# Minibinder variants against a bacterial PocR domain-containing protein

Target, a PocR domain-containing protein: MLLEPDLVSCYFFNSFIWLLTECNDKGAPMKLTDILSVEQWIELEKDIHKKSGLNPTVYDTHGVSITRTTTWPNRLCPEIKAIPKGQTFICSTAHQNIAGAAQRSRKPVVDSCDAGMLKIVVPIYINDTFVGAAGGCGLLLEGGEVESFYVSKTLGVDEEKITELAQSVPVLSAEKAWSVADFIKERLDFIVNDYLKKG

Starting binder and first reference: QKMTEAERFEKLERYSARVLGRNYVRKLGMPREEAEAYVREIVRFARGMNLKQAMAFYEFQINLIHALYLELRRRAGQ

Modelled complex:
Amino acid sequence: MLLEPDLVSCYFFNSFIWLLTECNDKGAPMKLTDILSVEQWIELEKDIHKKSGLNPTVYDTHGVSITRTTTWPNRLCPEIKAIPKGQTFICSTAHQNIAGAAQRSRKPVVDSCDAGMLKIVVPIYINDTFVGAAGGCGLLLEGGEVESFYVSKTLGVDEEKITELAQSVPVLSAEKAWSVADFIKERLDFIVNDYLKKG
Amino acid sequence: QKMTEAERFEKLERYSARVLGRNYVRKLGMPREEAEAYVREIVRFARGMNLKQAMAFYEFQINLIHALYLELRRRAGQ
């Protein structure tokens, strides 16, 4: 049984609209570094990690880390990101979908990446302008599981090895995950409001 | 404790259905209810196969979604 082209064509729309919106944000918009220095954004990432254990990140509007630092909470995520298919079909896809949802709602999103691990994304708005996001990933929600079958098939790595690496992923309750999302939101609101007072 | 071939088939089906459903939504933009219905048809078709055939079939379905996703990104200028 093959995928029907007509069905795929009909459902491109939501993904395409989000992707086109990301690609078309090319004016001379405000940058995250207009708001805080990279060093100050790194301090926010450190605070997120201390609060949660997440691998924290501050993302520009294209989903690219502006700090270029990582704090790995597990041994699985480094292996996924080291393989181009892992970055493409797991990490990048997860960010595009979850950050897109956060941007559309203007609210924090707590969800799972395509490998099954917790991903939190909190959008950053200056007035009505989306300027980036902050959050983190690399833990497992209580009751969740790593998608070892999918990761194995995507990376071309034995599922037994993926299952072994998955044992290194710490677990976080849903209540704690939302507490972290709220913490990030509050810190970003303070940063944004402080920036606006200066303008 | 040794898993029977029927139990291995059921496990494969469960994991593959979850993966395909997520991928149809996240990579191809399919509405969730439609993705679930489409996955049910894929699973029903696969139930006519032996274990080896089903394993290859589900892997093919994942690879097909990955190929379509790359084409979507290409059209979006990624």

All structures and binding outcomes here are computed predictions, not measurements.

## Arg26→Gly

Binder Arg26, in helix 1, forms salt bridges with target Asp111 and Asp114 and hydrogen bonds with Asn97 and the Ser112 backbone. Would glycine here strengthen the binder's grip?

No, the predicted grip is far weaker, and the reference stands. The variant cannot be placed reliably on the target. Glycine has no side chain to reach the aspartates and tends to loosen helices, so either effect may contribute.

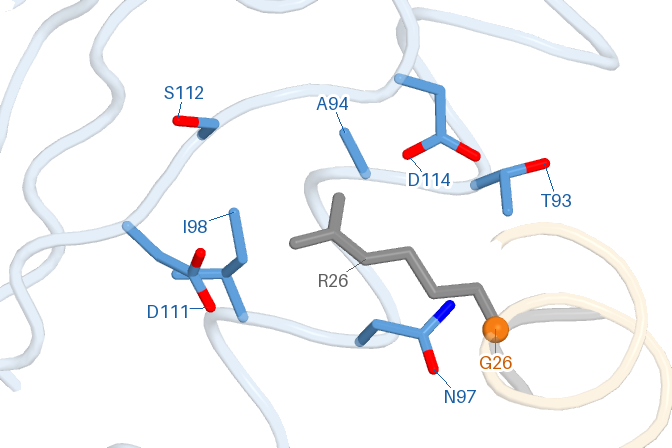
Arg26→Gly overlaid on the reference pose near target Asn97, Asp111 and Asp114, with the old side chain gray, the new residue orange and target residues blue. Dashes in these pictures mark polar contacts in a single prediction; the description keeps to bonds found in a majority of the models.

## His66→Val

In helix 3, binder His66 rests against target Phe89, Tyr150 and Thr154 and hydrogen-bonds to Tyr150. Could valine give the binder a tighter hold?

No, the modelled hold is much looser, so His66 stays. No dependable binding arrangement emerges. Short, nonpolar valine cannot make the hydrogen bond and probably fits the target's aromatic rings less well.

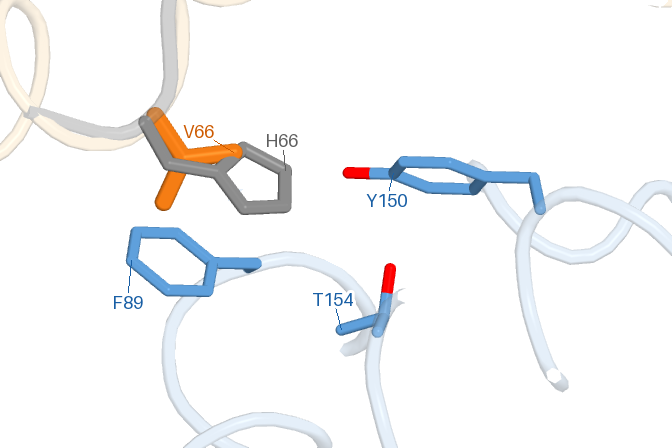
His66→Val overlaid on the reference pose, with target Phe89, Tyr150 and Thr154.

## Glu33→Lys

Binder Glu33, in helix 2, has no consistent contact with the target. Would reversing its charge with lysine be a step backward?

Yes, predicted binding worsens sharply, and the change is dropped. The binder's position becomes uncertain, which direct contacts do not explain. A longer-range charge effect is one possibility.

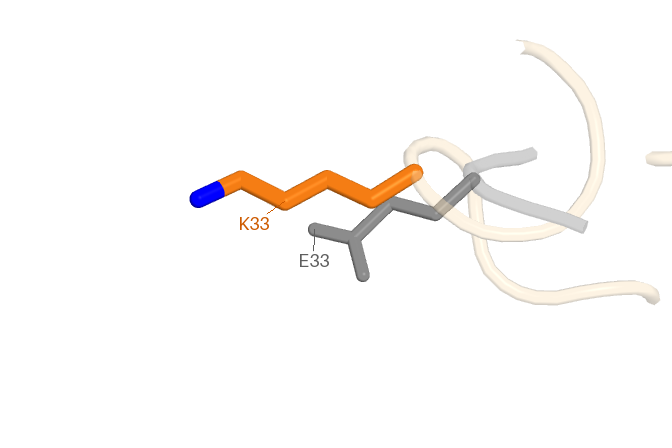
Glu33→Lys, with no target residue close enough to draw.

## Arg26→His + Phe45→Ile

Binder Arg26 pairs with target Asp111 and Asp114, while binder Phe45, in helix 2, touches target Met1. Do histidine at 26 and isoleucine at 45 hurt or help?

They help predicted binding, and this variant becomes the reference. His26 nestles against target Ala94, Asn97, Ile98, Cys113 and Asp114, hydrogen-bonding to Asp114 and, through its backbone, to Thr93. Ile45 makes no lasting contact. Binder Arg22, Asn23 and Val25 gain hydrogen bonds, although some packing against target Phe149 and Thr154 is lost. The compact ring may suit this site better than arginine, but the paired changes share the credit here.

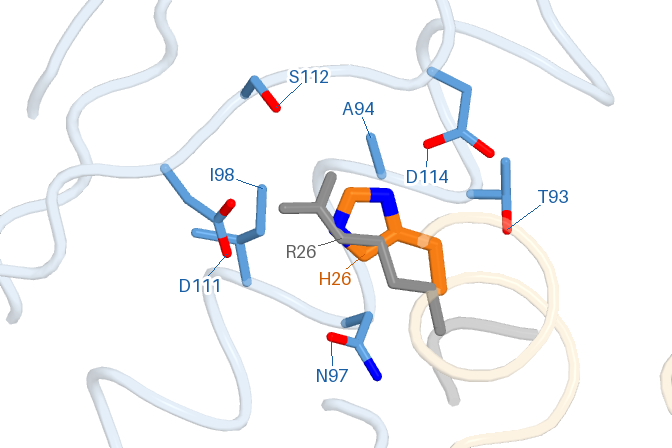
Arg26→His among target Thr93, Ala94, Asn97, Ile98 and Asp114.

## Lys27→Trp + Pro31→Leu

Binder Lys27, in helix 1, lies along target Phe89 and Thr93, forms a salt bridge with Asp114, and hydrogen-bonds to Tyr150 and the Phe89 backbone. Binder Pro31, in the following loop, touches target Tyr11. If we substitute tryptophan and leucine, do we lose affinity?

Yes, predicted affinity falls steeply, and neither change is kept. The complex has no trustworthy geometry. Bulky, neutral tryptophan probably breaks lysine's polar network, though replacing proline could also disturb the loop.

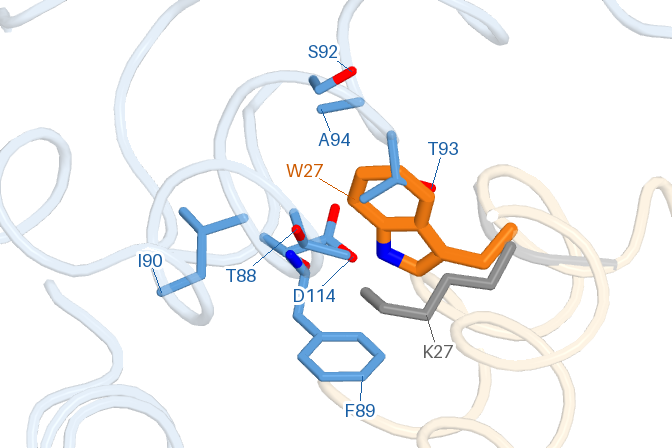
Lys27→Trp overlaid on the reference pose, with target Phe89, Thr93 and Asp114.

## Val25→Ile + Lys27→Asp

In binder helix 1, the Val25 backbone hydrogen-bonds to target Asn97, and Lys27 pairs with target Asp114. Would isoleucine at 25 and aspartate at 27 strengthen the grip?

No, the computed grip weakens greatly, leaving the reference unchanged. No reliable placement is found. Aspartate would put a negative charge near target Asp114, a likely cost, although isoleucine's part cannot be separated out.

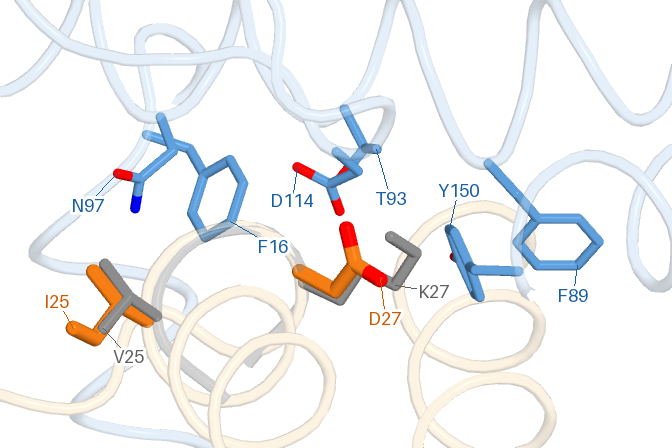
Val25→Ile + Lys27→Asp overlaid on the reference pose, with target Phe89, Asn97, Asp114 and Tyr150.

## Leu72→Phe

Binder Leu72, in helix 3, sits against target Ser9 and Phe12. Could phenylalanine give a tighter hold?

No, the predicted hold stays similar, and the reference keeps leucine. Phe72 retains both neighbors and reaches target Val8, while binder His26 loses its backbone hydrogen bond to target Thr93. This site seems to accept either hydrophobic side chain.

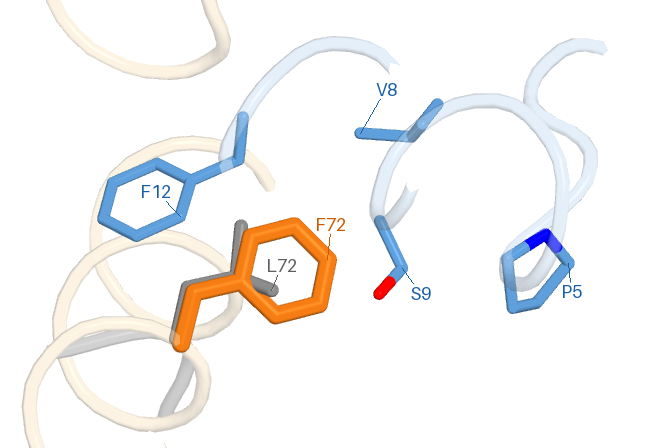
Leu72→Phe beside target Val8, Ser9 and Phe12.

## Tyr24→Phe + His26→Arg

In binder helix 1, Tyr24 touches target Leu3, and His26 fits against target Ala94, Asn97, Ile98 and Asp114. Would phenylalanine at 24 with arginine at 26 be a step backward?

Yes, modelled binding is far worse, so the reference holds. The binder's placement is too uncertain to read contacts from. Losing the histidine's fit is a plausible cause, but removing the tyrosine hydroxyl may matter too.

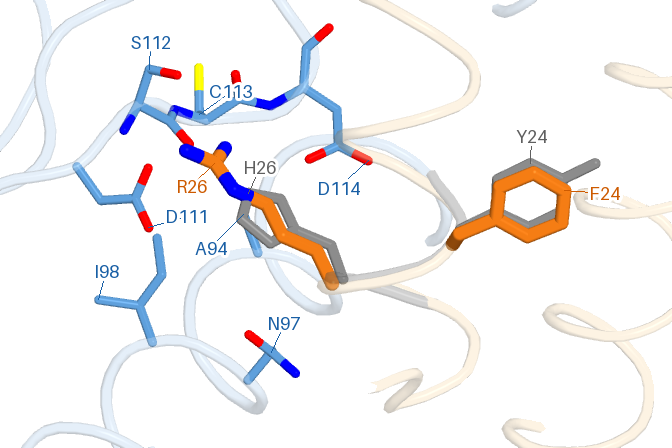
Tyr24→Phe + His26→Arg overlaid on the reference pose, with target Asn97, Asp111 and Asp114.

## Asn23→Gly + Phe60→Ala

Binder Asn23, in helix 1, touches and hydrogen-bonds to target Tyr150. Binder Phe60, in helix 3, has no persistent target partner. Does trimming them to glycine and alanine hurt or help?

It helps, by prediction, and this variant is the new reference. Gly23 only grazes target Asp114, and Ala60 stays out of the interface. Binder Tyr15 gains packing against target Phe149 and Tyr150, and binder Tyr69 against target Thr88, while binder Val19 and Ile62 give up some contact. Smaller residues may let the helices settle differently, though neither change is tested alone.

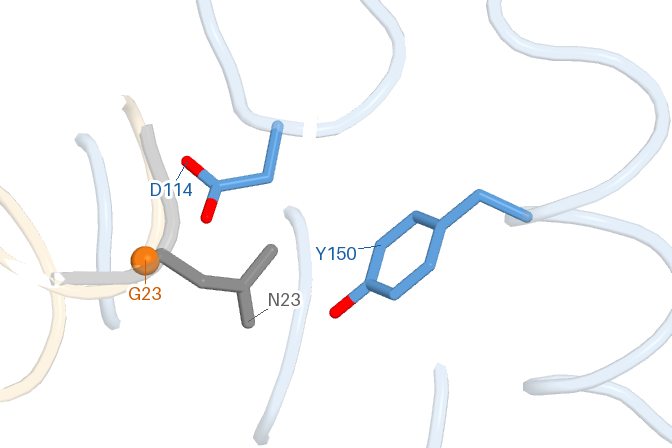
Asn23→Gly near target Asp114 and Tyr150.

## Val25→Leu + Arg73→Ser

Binder Val25 bonds through its backbone to target Asn97, and binder Arg73, in helix 3, leans on target Phe12. If we put leucine at 25 and serine at 73, do we lose affinity?

Yes, expected affinity drops sharply, and both changes are discarded. Neither new residue holds on to the target, and the binder shifts, with its Tyr15 leaving target Phe149 and Tyr150 for Glu145. The lost contacts and the shift probably both contribute.

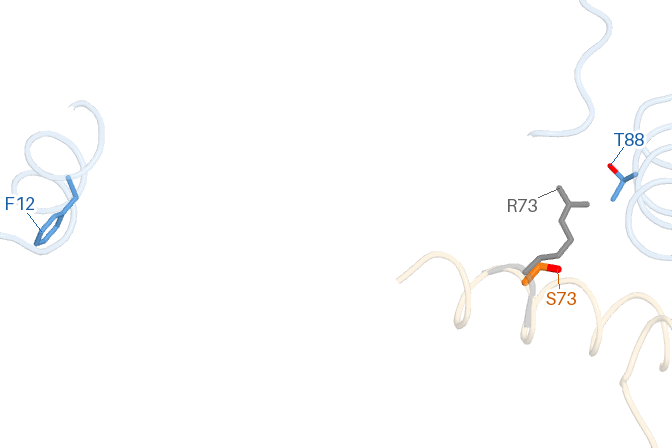
Arg73→Ser near target Phe12 and Thr88.

## His26→Arg

Binder His26 contacts target Ala94, Asn97 and Ile98 and makes hydrogen bonds with Thr93 and Asp114. Would arginine, as the only change, strengthen the grip?

No, the predicted grip is much weaker, so His26 stays. Arg26 restores the salt bridges to target Asp111 and Asp114 but misses Ala94 and Ile98. The binder moves, and its Tyr15 comes off target Phe149 and Tyr150. This isolates position 26 and suggests that histidine's fit is worth more than arginine's charge pairs.

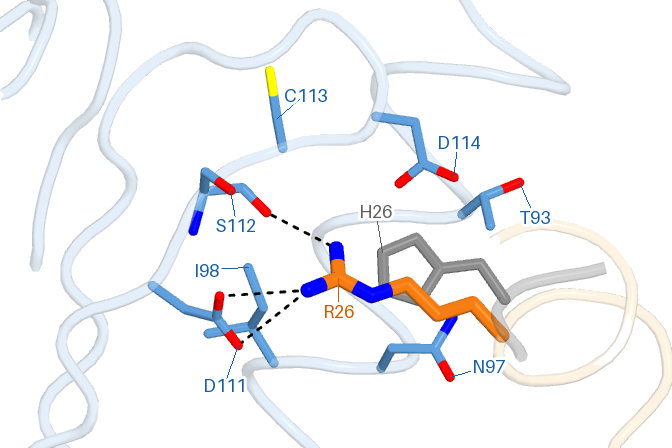
His26→Arg among target Asn97, Ile98, Asp111 and Asp114.

## Tyr38→Arg + Leu70→Lys

Binder Tyr38, in helix 2, lies against target Met1, Leu2 and Leu3 and hydrogen-bonds to their backbone. Binder Leu70, in helix 3, touches target Phe89. Could arginine at 38 and lysine at 70 give a tighter hold?

No, the computed hold is far looser, and the reference is retained. No clear bound arrangement appears. Both changes bring charge to hydrophobic surfaces, so either could be responsible.

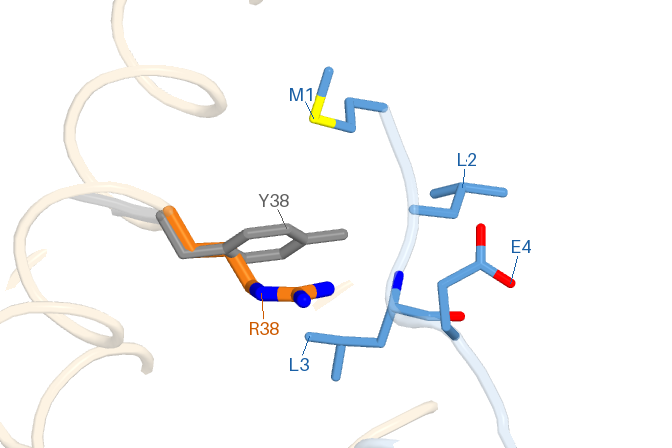
Tyr38→Arg overlaid on the reference pose, with target Met1, Leu2, Leu3 and Glu4.

## Arg18→Lys + Leu68→Ile

Binder Arg18, in helix 1, forms salt bridges with target Glu145 and Glu147. Binder Leu68, in helix 3, just brushes target Leu3. Would lysine at 18 and isoleucine at 68 be a step backward?

Yes, predicted binding worsens greatly, and neither change goes forward. Lys18 keeps the bridge to target Glu147 but not Glu145, Ile68 meets target Phe12, and the binder shifts. Arginine's broad charged tip may span the glutamates better, or isoleucine's branching may unsettle helix 3.

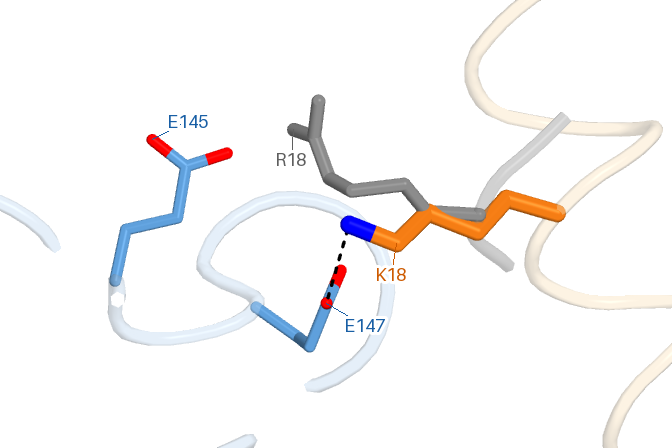
Arg18→Lys beside target Glu145 and Glu147.

## Tyr15→Gln

Binder Tyr15, in helix 1, rests against target Phe149 and Tyr150. Does glutamine hurt or help?

It helps modelled binding, and the variant takes over as the reference. Gln15 lies along target Glu145 and Glu147 and hydrogen-bonds to Glu145, Ser148 and the backbone of Val146, Ser148 and Phe149. Binder Arg14 gains a salt bridge to target Glu145, and binder Leu12 meets target Phe149, while binder Arg22 loses contacts, including its bridge to target Glu147. An amide both donates and accepts hydrogen bonds, which probably suits this stretch where a target loop enters a helix.

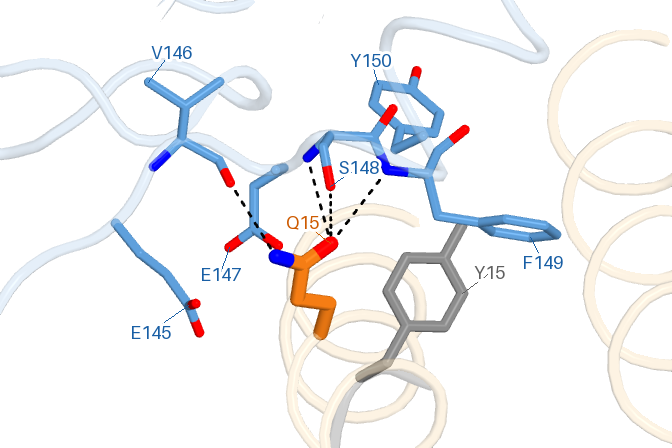
Tyr15→Gln beside target Glu145 through Tyr150.

## Arg22→His + Gln78→Trp

Binder Arg22, in helix 1, pairs with target Asp111 and Asp114 and hydrogen-bonds to the Ser112 backbone. Gln78, at the binder's tail, has no regular target contact. If we put histidine at 22 and tryptophan at 78, do we lose affinity?

No, predicted affinity is roughly kept, and the reference stays. His22 lets go of the target, while Trp78 reaches target Leu19 and Leu20 and binder Glu34 meets target Tyr11. A gain may offset a loss, or both changes may matter little.

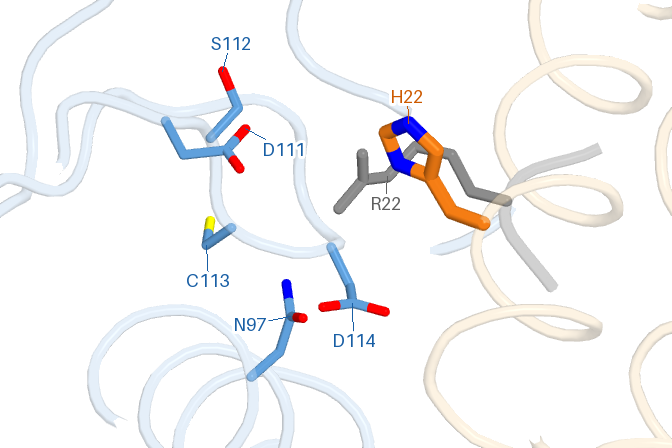
Arg22→His near target Asp111, Ser112 and Asp114.

## Tyr15→Gln + Asn23→Gly + Arg26→His + Phe45→Ile + Phe60→Ala

The best design carries these changes. It is predicted to bind far better than the start, with a confidently modelled interface.

Its sequence: QKMTEAERFEKLERQSARVLGRGYVHKLGMPREEAEAYVREIVRIARGMNLKQAMAFYEAQINLIHALYLELRRRAGQ

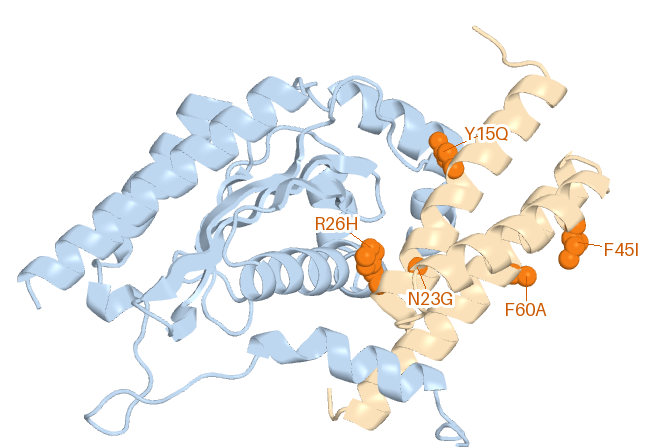
The whole final complex, with the target pale blue, the binder pale orange and side chains that differ from the start as orange spheres.

## What this target wants from a binder

On binder helix 1, the predictions favor well-fitted polar side chains. Single changes support glutamine at 15, for hydrogen bonds along target Glu145 to Phe149, and histidine at 26, which in the final complex touches and hydrogen-bonds to target Asn97. Positive residues meet the acidic patches: binder Arg14 and Arg18 near target Glu145, and binder Lys27 at target Asp114. Binder Arg22 also pairs with that aspartate, but appears replaceable, at least alongside Trp78.

On helix 3, they favor His66, whose ring packs and hydrogen-bonds at target Tyr150. Binder Met55, Tyr58, Ile62, Tyr69 and Leu70 cover the aromatic surface of target Phe89, Phe149 and Tyr150, and binder Glu59 pairs with target Lys153. Binder position 72 accepts leucine or phenylalanine. The smaller residues at binder positions 23, 45 and 60 are supported only as parts of paired changes.

The predictions argue against glycine or arginine at binder position 26, valine at 66 and lysine at 33. Paired changes also warn, less specifically, against bulky or acidic residues at 27, charges at 38 and 70, and assuming that mild swaps at 18, 25 or 68 are harmless.